The target is the enzyme acyl-[acyl-carrier-protein] thioesterase, and the binder is a small helical protein.

Target sequence: MEKIFKEEHQVSYGDCDETGKIQLPHLIEHFMQVSNDQLTSGGAGIHDLLKQNLGWVVVEYHLDIDRLPEAGEKITVTTNGSGYNRFFEYRDFGIIDYTNEKIVDGKSQWVILDLKNRKITEADDQMMQKFGNPYLKHMPRFKRLRPLKEYRSSKKYTVRYYDLDTNHHLTNSIYFDWMIDTLPREFLNSHTVKSIDISFKKEVQYGNQALAEVELDQDTLTSYHLISNQGEASAVAEINWKEN

Starting binder, the first working design: MSDLSEEQRSLIQSVLDAAMEHGGISSDVLNKLFDILDDAEDEEEEKRRLRALRERVRRGDDDFDF

Modelled complex:
Amino acid sequence: MEKIFKEEHQVSYGDCDETGKIQLPHLIEHFMQVSNDQLTSGGAGIHDLLKQNLGWVVVEYHLDIDRLPEAGEKITVTTNGSGYNRFFEYRDFGIIDYTNEKIVDGKSQWVILDLKNRKITEADDQMMQKFGNPYLKHMPRFKRLRPLKEYRSSKKYTVRYYDLDTNHHLTNSIYFDWMIDTLPREFLNSHTVKSIDISFKKEVQYGNQALAEVELDQDTLTSYHLISNQGEASAVAEINWKEN
Amino acid sequence: MSDLSEEQRSLIQSVLDAAMEHGGISSDVLNKLFDILDDAEDEEEEKRRLRALRERVRRGDDDFDF
Repeated sequence: MEKIFKEEHQVSYGDCDETGKIQLPHLIEHFMQVSNDQLTSGGAGIHDLLKQNLGWVVVEYHLDIDRLPEAGEKITVTTNGSGYNRFFEYRDFGIIDYTNEKIVDGKSQWVILDLKNRKITEADDQMMQKFGNPYLKHMPRFKRLRPLKEYRSSKKYTVRYYDLDTNHHLTNSIYFDWMIDTLPREFLNSHTVKSIDISFKKEVQYGNQALAEVELDQDTLTSYHLISNQGEASAVAEINWKEN
Repeated sequence: MSDLSEEQRSLIQSVLDAAMEHGGISSDVLNKLFDILDDAEDEEEEKRRLRALRERVRRGDDDFDF
């Protein structure tokens, strides 16, 4: 039985940027919330795993965006387990608009970390079967992301108290906030996100100062992002854009 | 996978451990890991390639064409 979990939302003005479209950090927070609600219903939510010194850790996201929802729009946020093998778990996400069209499609790869030993744990077949997460013989691959060769701008960010998640590290949605903030306002207001690939590497801690760097290729409308902490990569991303 | 030997599982774990110590888990490392697991002709070839991947990760290599 396919276990697609759905929650309905109305996009608030407070979740939107100055053009009236949902902010990427808030989109990611909706995916994290719907995912945790489903997992909690089956005893594998964030709180349940913390009791076992375990934590969900995202490794990769890939998003395809036909359009972003706008302020006031009613949407359905969806999630389902889409595969597992050995040490890796896959989860899909979707945004369905009022016309029943899928306007955002997300794919993600996760591991469960043993927080005490700091080791990735093997997937639990019984837990995966509970959510209808199929065993995959061949695991999906995510795009190889190139390092920046040259950047056009950079900004420094200090991890703030409200940036932390319940695992006491920088929450994944803030990476999107920082990446977007490295781009010029005029570019952001004249372009929309078409797709995002992001790979998460080393975690960033409270009080750390991260450097967010961006290279914008105006010929291909692609931005390349690196977020680093103390000289080590924390996240690498590529965002494809289209003109409004 | 249910048919993996204890040694194969230990090697996969050690590749992941090395990646976590040397820049984090990346799609480059994971894609190569999955290629080895999909393509190896037998257990001994798989183990040999897993050990090679681990060593390249430990060295900080970013090219896994092998």

Every structure described here, and every change in binding, is a computational model's prediction; none of it was measured.

The first mutant carried three replacements: D17P, N31E and D38S. In the binder's first helix, D17 formed a salt bridge with the target's K119. In the second helix, N31 packed against the target's R141 and its side chain hydrogen-bonded to the backbone of F142, while D38 paired with R141 and also hydrogen-bonded to H138. With all three introduced, the complex with the target was predicted to be far weaker, so the working design stayed as it was. The model gave no trustworthy placement for the new side chains. One plausible factor is charge, since D17P and D38S both removed acids that faced basic target residues.

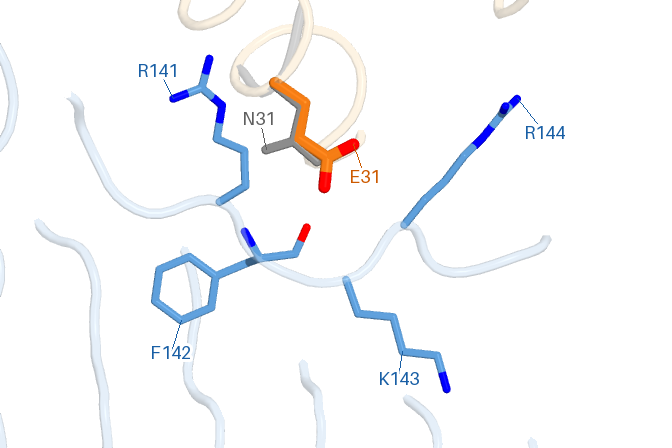
N31E in the binder, with the old side chain in gray, the new one in orange and the target's R141, F142, K143 and R144 in blue, the variant laid onto the earlier design's pose. Here and below, any dashes link polar atoms that lie close in one sampled model; the text follows the consensus of the predictions, so the two can differ.

The next mutant combined R9F, E21D and F34Y. R9, in helix 1, formed a salt bridge with the target's E122, and E21 made only slight contact with K202. F34, in helix 2, packed against F88, M139 and R141 and hydrogen-bonded to R141 through its backbone. Applied to the working design, the set was predicted to disfavor binding, and it was dropped. F9 lay against R86, F87 and E122, and Y34 gained hydrogen bonds to Y90 and Q109 but lost its packing on F88. Phenylalanine has no charge to offer E122, which may have cost more than the new contacts returned.

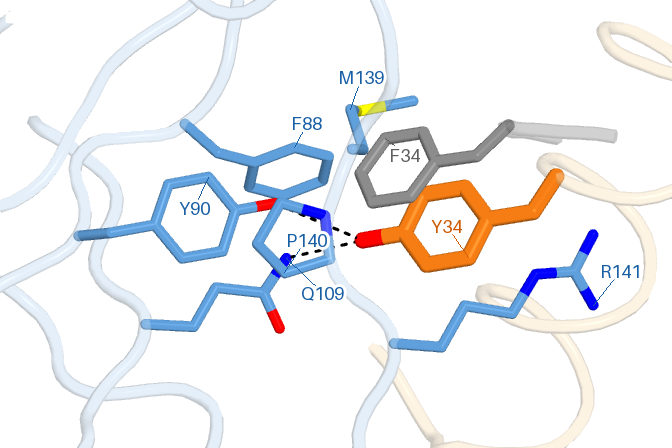
F34Y in the binder, with the target's F88, Y90, Q109, M139, P140 and R141.

R9Y, S26W and N31Y came next. R9 and N31 had the contacts already described, with E122 and with R141 and F142; S26, in the loop before helix 2, only grazed the target's E60, S199 and K201. The modelled verdict on this mutant was detrimental, and the working design did not change. Y9 found a hydrogen bond to the target's Y135, and W26 still made little contact. Y31 packed against R144 but no longer bonded to the backbone of F142. Losing that amide hydrogen bond is a likely contributor, though the three replacements cannot be separated.

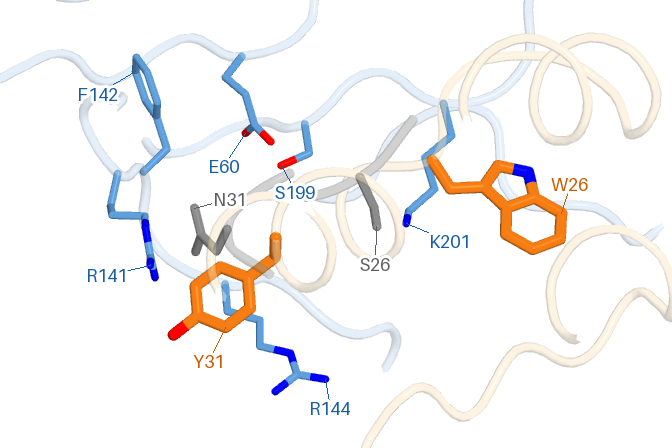
N31Y and S26W in the binder, with the target's E60, R141, F142, R144, S199 and K201.

The following mutant brought in M20A, I25F and D63E. M20, in helix 1, packed against the target's I120 and hydrogen-bonded to K202 through its backbone. I25, in the loop between the helices, also packed against I120, and D63, in the C-terminal tail, lay near R144 with little contact. When these were introduced, the complex was predicted to be weaker, and the working design was kept. F25 reached V59 as well as I120, but A20 lost its packing on I120 and E63 touched nothing steadily. Alanine is probably too small to replace methionine's nonpolar surface here.

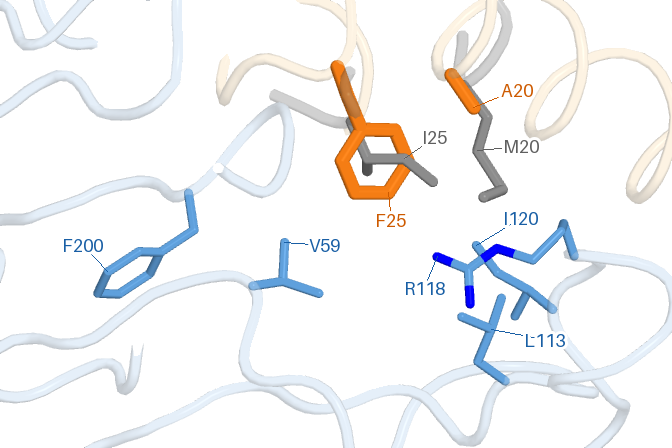
I25F and M20A in the binder, with the target's V59, L113, R118, I120 and F200.

Another mutant joined I12Y, S26A and D38N. I12, in helix 1, packed against the target's F87; S26 had its slight contacts, and D38 its salt bridge with R141 and hydrogen bond to H138. Applied to the working design, the trio was computed to disfavor binding, so none of it was carried forward. The binder shifted in its predicted pose. Y12 still packed against F87, while N38 bonded only to the backbone of K137. Asparagine is neutral, so it could not keep the salt bridge with R141, a probable part of the loss.

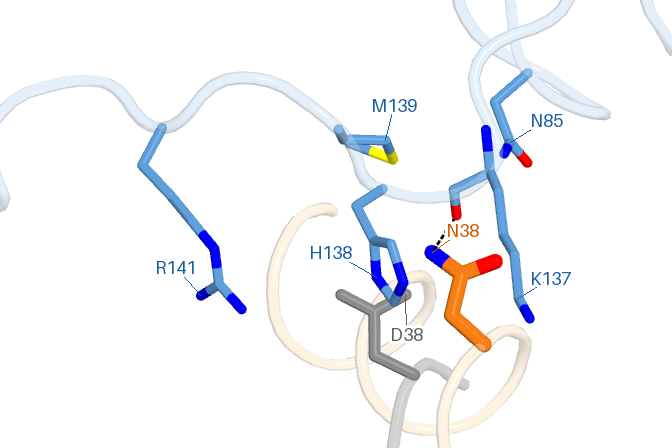
D38N in the binder, with the target's N85, K137, H138, M139 and R141.

Q13K, F34A and D38E were then tried together. Q13, in helix 1, packed against F87 and its side chain hydrogen-bonded to the backbone of I120. F34 and D38 had their usual partners: F88, M139 and R141 for the first, H138 and R141 for the second. The predicted verdict was detrimental, and the working design stood. Yet K13 kept both of Q13's contacts, and E38 kept the salt bridge with R141 and added a hydrogen bond to the backbone of M139. A34 did lose F88 and its backbone hydrogen bond, but the contacts alone do not settle which replacement was at fault.

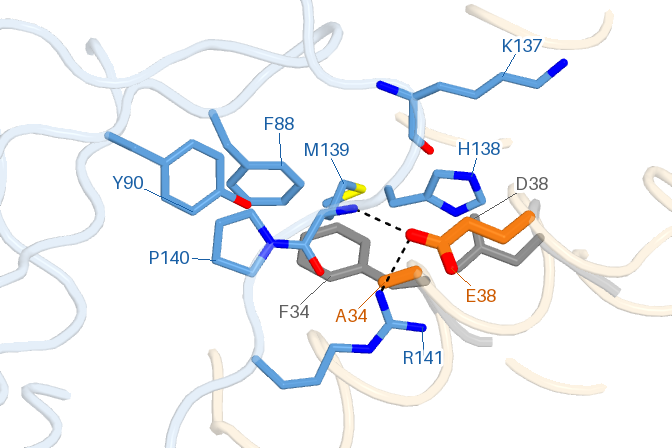
F34A and D38E in the binder, with the target's F88, Y90, K137, H138, M139, P140 and R141.

The next mutant held R9Y, D38Q and D62R. R9 paired with E122 and D38 with R141, while D62, in the tail, hydrogen-bonded to R144 through its backbone. With these changes, the complex was predicted to be far weaker, and the working design went on unaltered. None of the three new residues could be placed reliably. Tyrosine and glutamine are both uncharged, so two salt bridges probably disappeared at once.

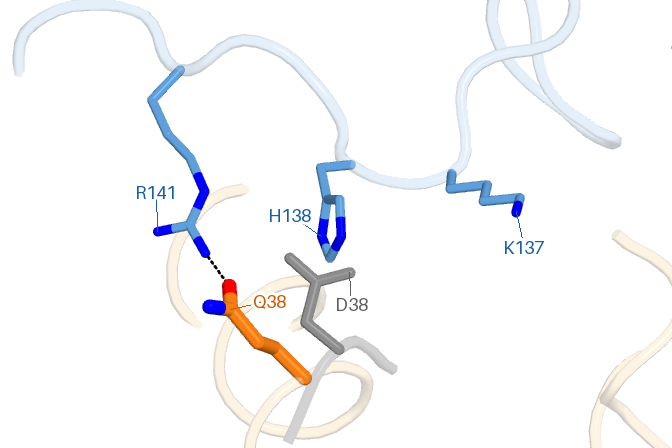
D38Q in the binder, with the target's K137, H138 and R141.

I25L, L30I and L33S followed. I25 packed against I120, and L30 and L33, both in helix 2, packed against the target's F88. Applied to the working design, the group was predicted to disfavor binding, and it was set aside. L25 kept I120 and gained a backbone-to-backbone hydrogen bond with K201, and I30 touched both F88 and M139. S33, however, made no lasting contact. Serine is small and polar, a poor substitute for leucine beside a phenylalanine, which may explain much of the result.

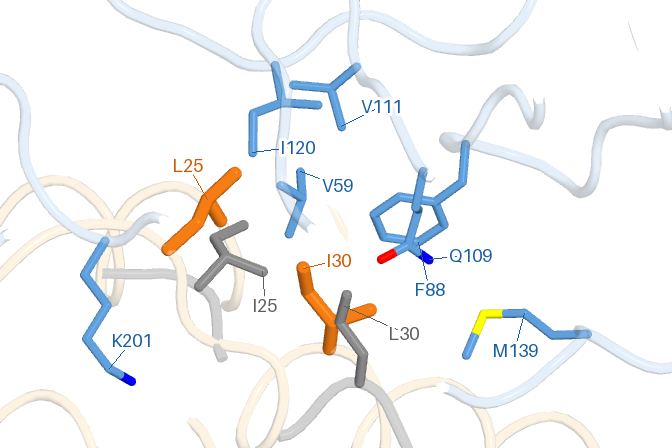
I25L and L30I in the binder, with the target's V59, F88, Q109, V111, I120, M139 and K201.

A single replacement, F66Y, was made at the end of the tail, where F66 had no steady contact with the target. The modelled verdict was inconsequential: binding was about the same, and F66 stayed in the working design. Y66 packed against the target's L145 and R146, while D28, in helix 2, stopped packing against R144. The gain and the loss may simply have offset each other.

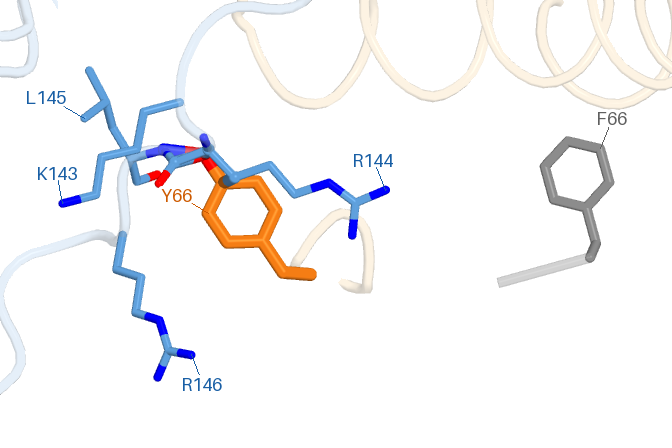
F66Y in the binder, with the target's K143, R144, L145 and R146, the old binder laid onto the new pose.

The following mutant combined G24W, L30Y and D35W. G24, in the loop between the helices, barely met K201 and K202; L30 packed against F88; and D35, in helix 2, formed a salt bridge with R141. When all three were introduced, the complex was predicted to be far weaker, and the working design was retained. The new side chains had no dependable placement. Tryptophan carries no charge to pair with R141, so D35W is a reasonable suspect, but the set does not isolate it.

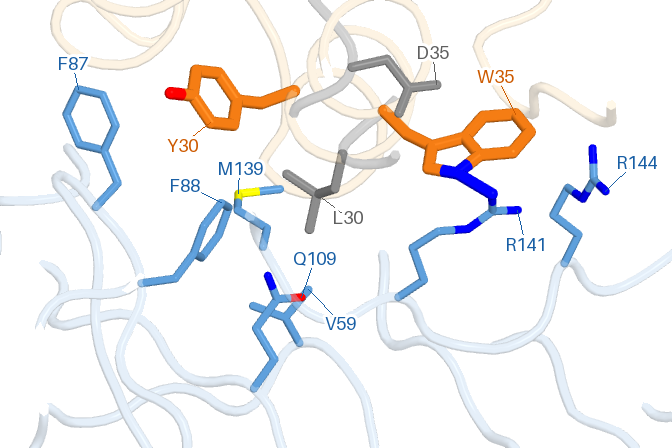
L30Y and D35W in the binder, with the target's V59, F87, F88, Q109, M139, R141 and R144.

Q13L was tested alone. Q13 packed against F87 and used its side chain to hydrogen-bond to the backbone of I120. Applied to the working design, this replacement was expected to disfavor binding, and Q13 was kept. L13 had no reliable modelled position, but leucine's side chain cannot hydrogen-bond at all, so the link to I120 was presumably lost. With no other change present, the predicted loss belongs to this position.

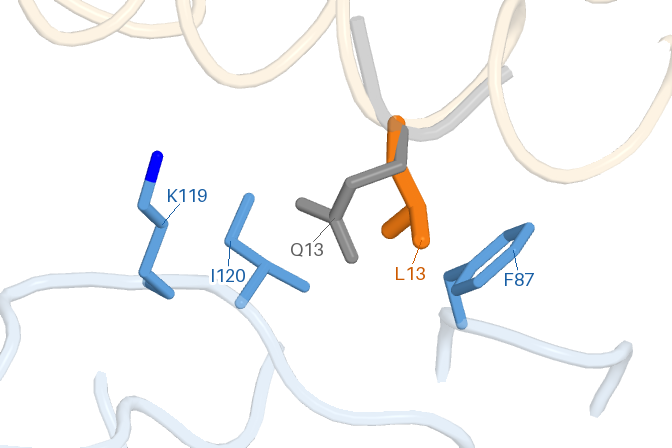
Q13L in the binder, with the target's F87, K119 and I120.

L16V, E21A and L33F formed the next mutant. L16, in helix 1, packed against F87, F88 and I120; E21 had its slight contact with K202; and L33 packed against F88. The predicted verdict was strongly detrimental, leaving the working design unchanged. No new contacts could be read with any assurance. Valine is smaller than leucine and may have filled less of the space beside the two phenylalanines and I120, though L33F could also have contributed.

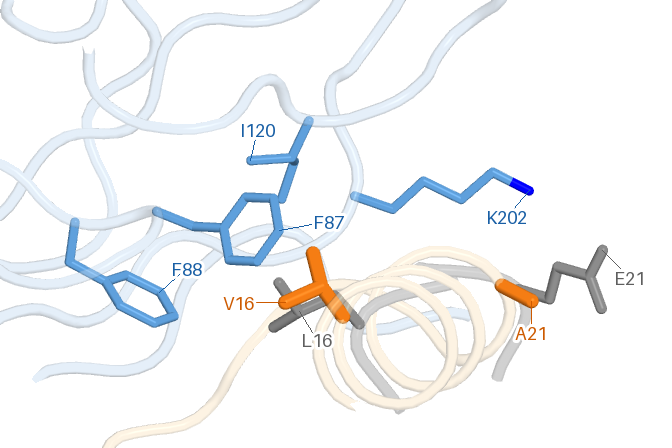
L16V and E21A in the binder, with the target's F87, F88, I120 and K202.

D17E, L30P and F34W were combined next. D17 held its salt bridge with K119, L30 packed against F88, and F34 packed against F88, M139 and R141. With these in place, the complex was predicted to be no different in strength, and the working design was not updated. E17 kept the salt bridge, as expected of another acid, and P30 still packed against F88. W34 added contact with N85 and a hydrogen bond to Y90, and D28 and D63 formed salt bridges with R146. Why these additions brought no net gain is not evident from the contacts.

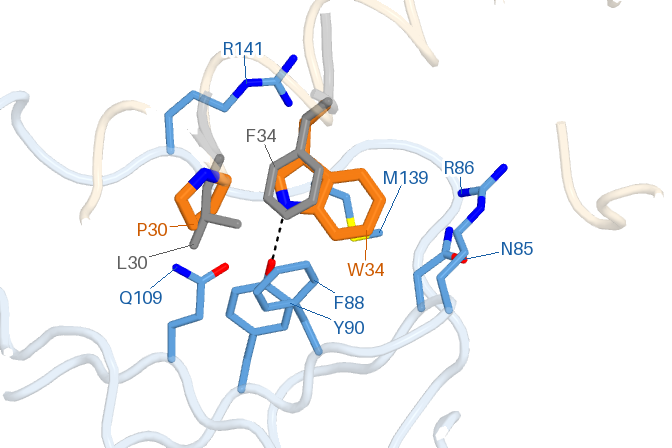
F34W and L30P in the binder, with the target's N85, R86, F88, Y90, Q109, M139 and R141.

L30T was another single replacement, at the helix 2 position where L30 packed against the target's F88. Applied to the working design, it was predicted to favor binding, so T30 became part of the new working design. T30 still packed against F88, and E21 gained a backbone hydrogen bond to K202. That is little to explain the improvement, but it suggests that the smaller, more polar threonine was enough here.

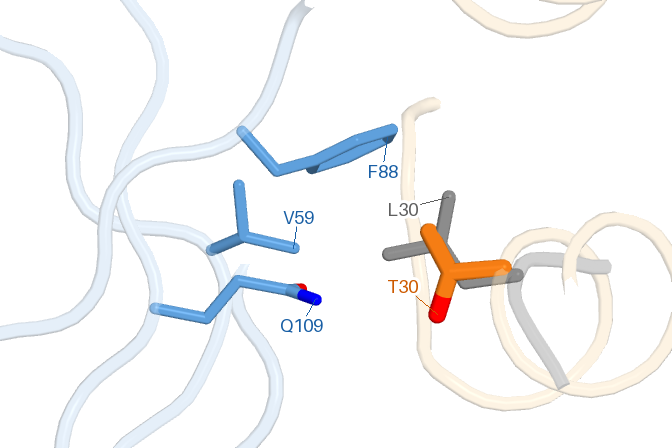
L30T in the binder, with the target's V59, F88 and Q109.

On this updated design, I25L, S27T and D28A were introduced. I25 now packed against V59 and I120. S27, at the start of helix 2, packed against F142, hydrogen-bonded to E60 through its backbone and used its side chain to bond to the backbone of K143. D28 formed a salt bridge with R144. The modelled verdict was beneficial, and all three joined the working design. L25 turned to F88, and T27 hydrogen-bonded to E60 and S199 while packing against E60, F142 and R144. A28 gave up the salt bridge. Threonine keeps serine's hydroxyl and adds a methyl group, which may have helped T27, but no single replacement can claim the gain.

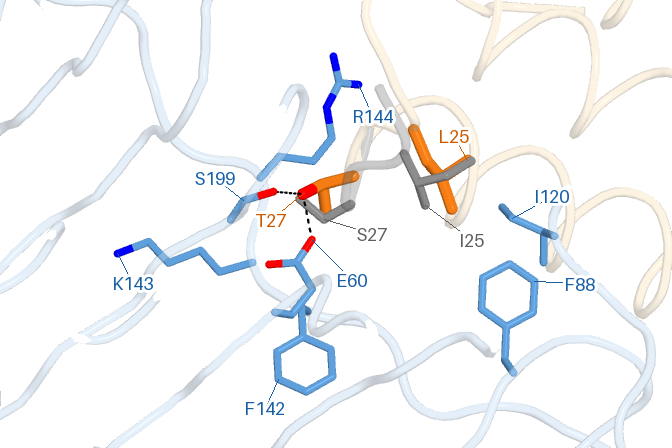
S27T and I25L in the binder, with the target's E60, F88, I120, F142, K143, R144 and S199.

D38E, D65A and F66Y came next. D38 had its salt bridge with R141 and its contacts with H138, whereas D65 and F66, in the tail, touched nothing steadily. With these introduced, the complex was predicted to be tighter, and all three were carried forward. E38 kept the salt bridge, packed against H138 and M139, and hydrogen-bonded to the backbone of M139. A65 formed a backbone hydrogen bond to K201, and Y66 packed against P147 and V236. Glutamate keeps the negative charge on a longer side chain, which may have helped it reach M139; the share of each replacement is unknown.

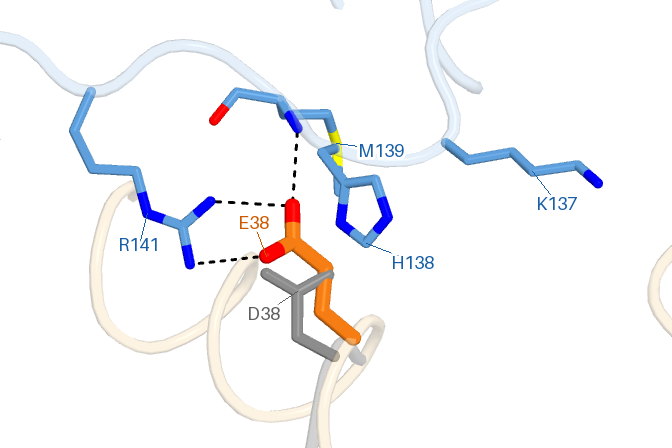
D38E in the binder, with the target's K137, H138, M139 and R141.

The next mutant added S2E, S14G and F34A. S2, near the N-terminus, and S14, in helix 1, had no steady contact, while F34 packed against F88, M139 and R141. Applied to the working design, the set was predicted to be binding-neutral, and it was not adopted. E2 came only slightly near R86, G14 touched nothing, and A34 lost F88 but kept M139 and R141. G23 and G24 gained backbone hydrogen bonds to K201, while Q13 and D17 lost some packing, so gains and losses may have balanced.

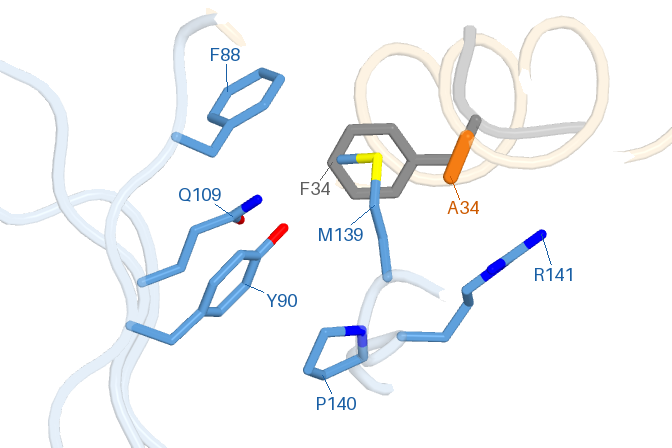
F34A in the binder, with the target's F88, Y90, Q109, M139, P140 and R141.

V57I was made alone in helix 3, where V57 had no steady contact with the target. The computed verdict was inconsequential, and V57 remained. I57 made no steady contact either, and one nonpolar side chain had replaced another away from the interface, so little change is unsurprising.

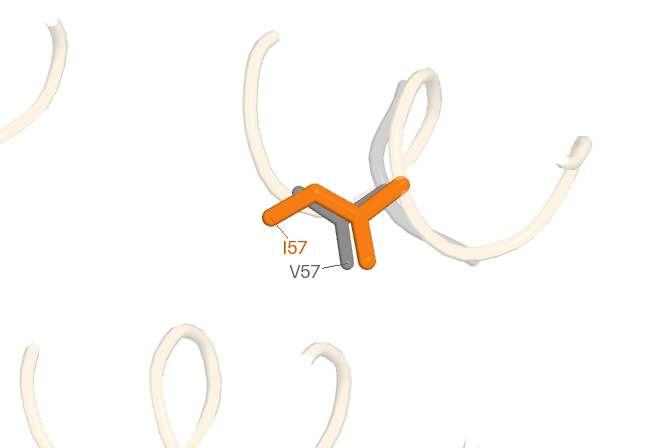
V57I in the binder, at a site with no target residue close enough to be drawn.

The best design overall was therefore the mutant that added D38E, D65A and F66Y to the earlier gains. Relative to the start it carries I25L, S27T, D28A, L30T, D38E, D65A and F66Y, and its predicted binding is far stronger.

Best design: MSDLSEEQRSLIQSVLDAAMEHGGLSTAVTNKLFDILEDAEDEEEEKRRLRALRERVRRGDDDFAY

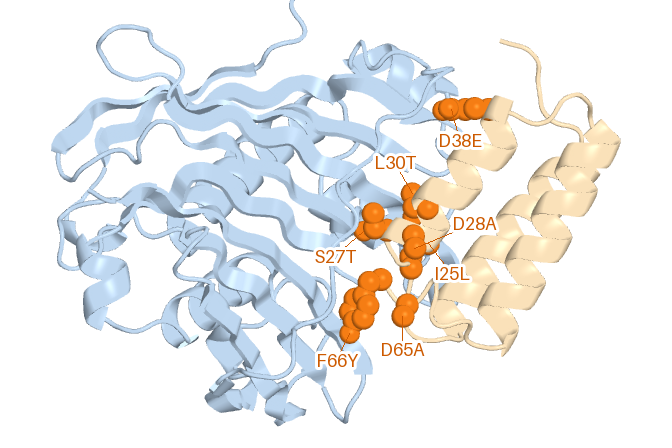
The whole complex of the best design, with the target in pale blue, the binder in pale orange and the side chains that differ from the start as orange spheres.

What, then, do the predictions favor against this target? Its surface pairs a nonpolar patch, centered on F87, F88 and I120, with a rim of charged residues. For the patch, they favor medium-sized nonpolar side chains at binder positions 12, 16, 20 and 33. Tyrosine at 12, valine at 16, alanine at 20, and serine or phenylalanine at 33 all appeared in weaker mutants, though always alongside other changes.

For the rim, charge should be matched. An acid suits positions 35 and 38, facing R141, and position 17, facing K119. At 38, every neutral replacement fell in a weaker mutant; glutamate appeared in one weaker and one stronger, so it is promising rather than proven. An arginine at 9 suits E122. Not every salt bridge is essential, since D28A belonged to a stronger mutant.

Hydrogen-bonding side chains matter at 13 and 31, which reach the backbones of I120 and F142. Q13L, tested alone, gives the clearest warning; the evidence at 31 comes only from mixed mutants. Position 30 favors threonine, also tested alone, and threonine at 27 looks useful. Position 34 seems more forgiving, as tryptophan and alanine each appeared in a neutral mutant. In the tail, F66Y was neutral alone, so its value in the best design may depend on its companions. Above all, the predictions advise against trading a matched charge or a hydrogen-bonding side chain for mere bulk, and against shrinking the nonpolar residues that cover the patch.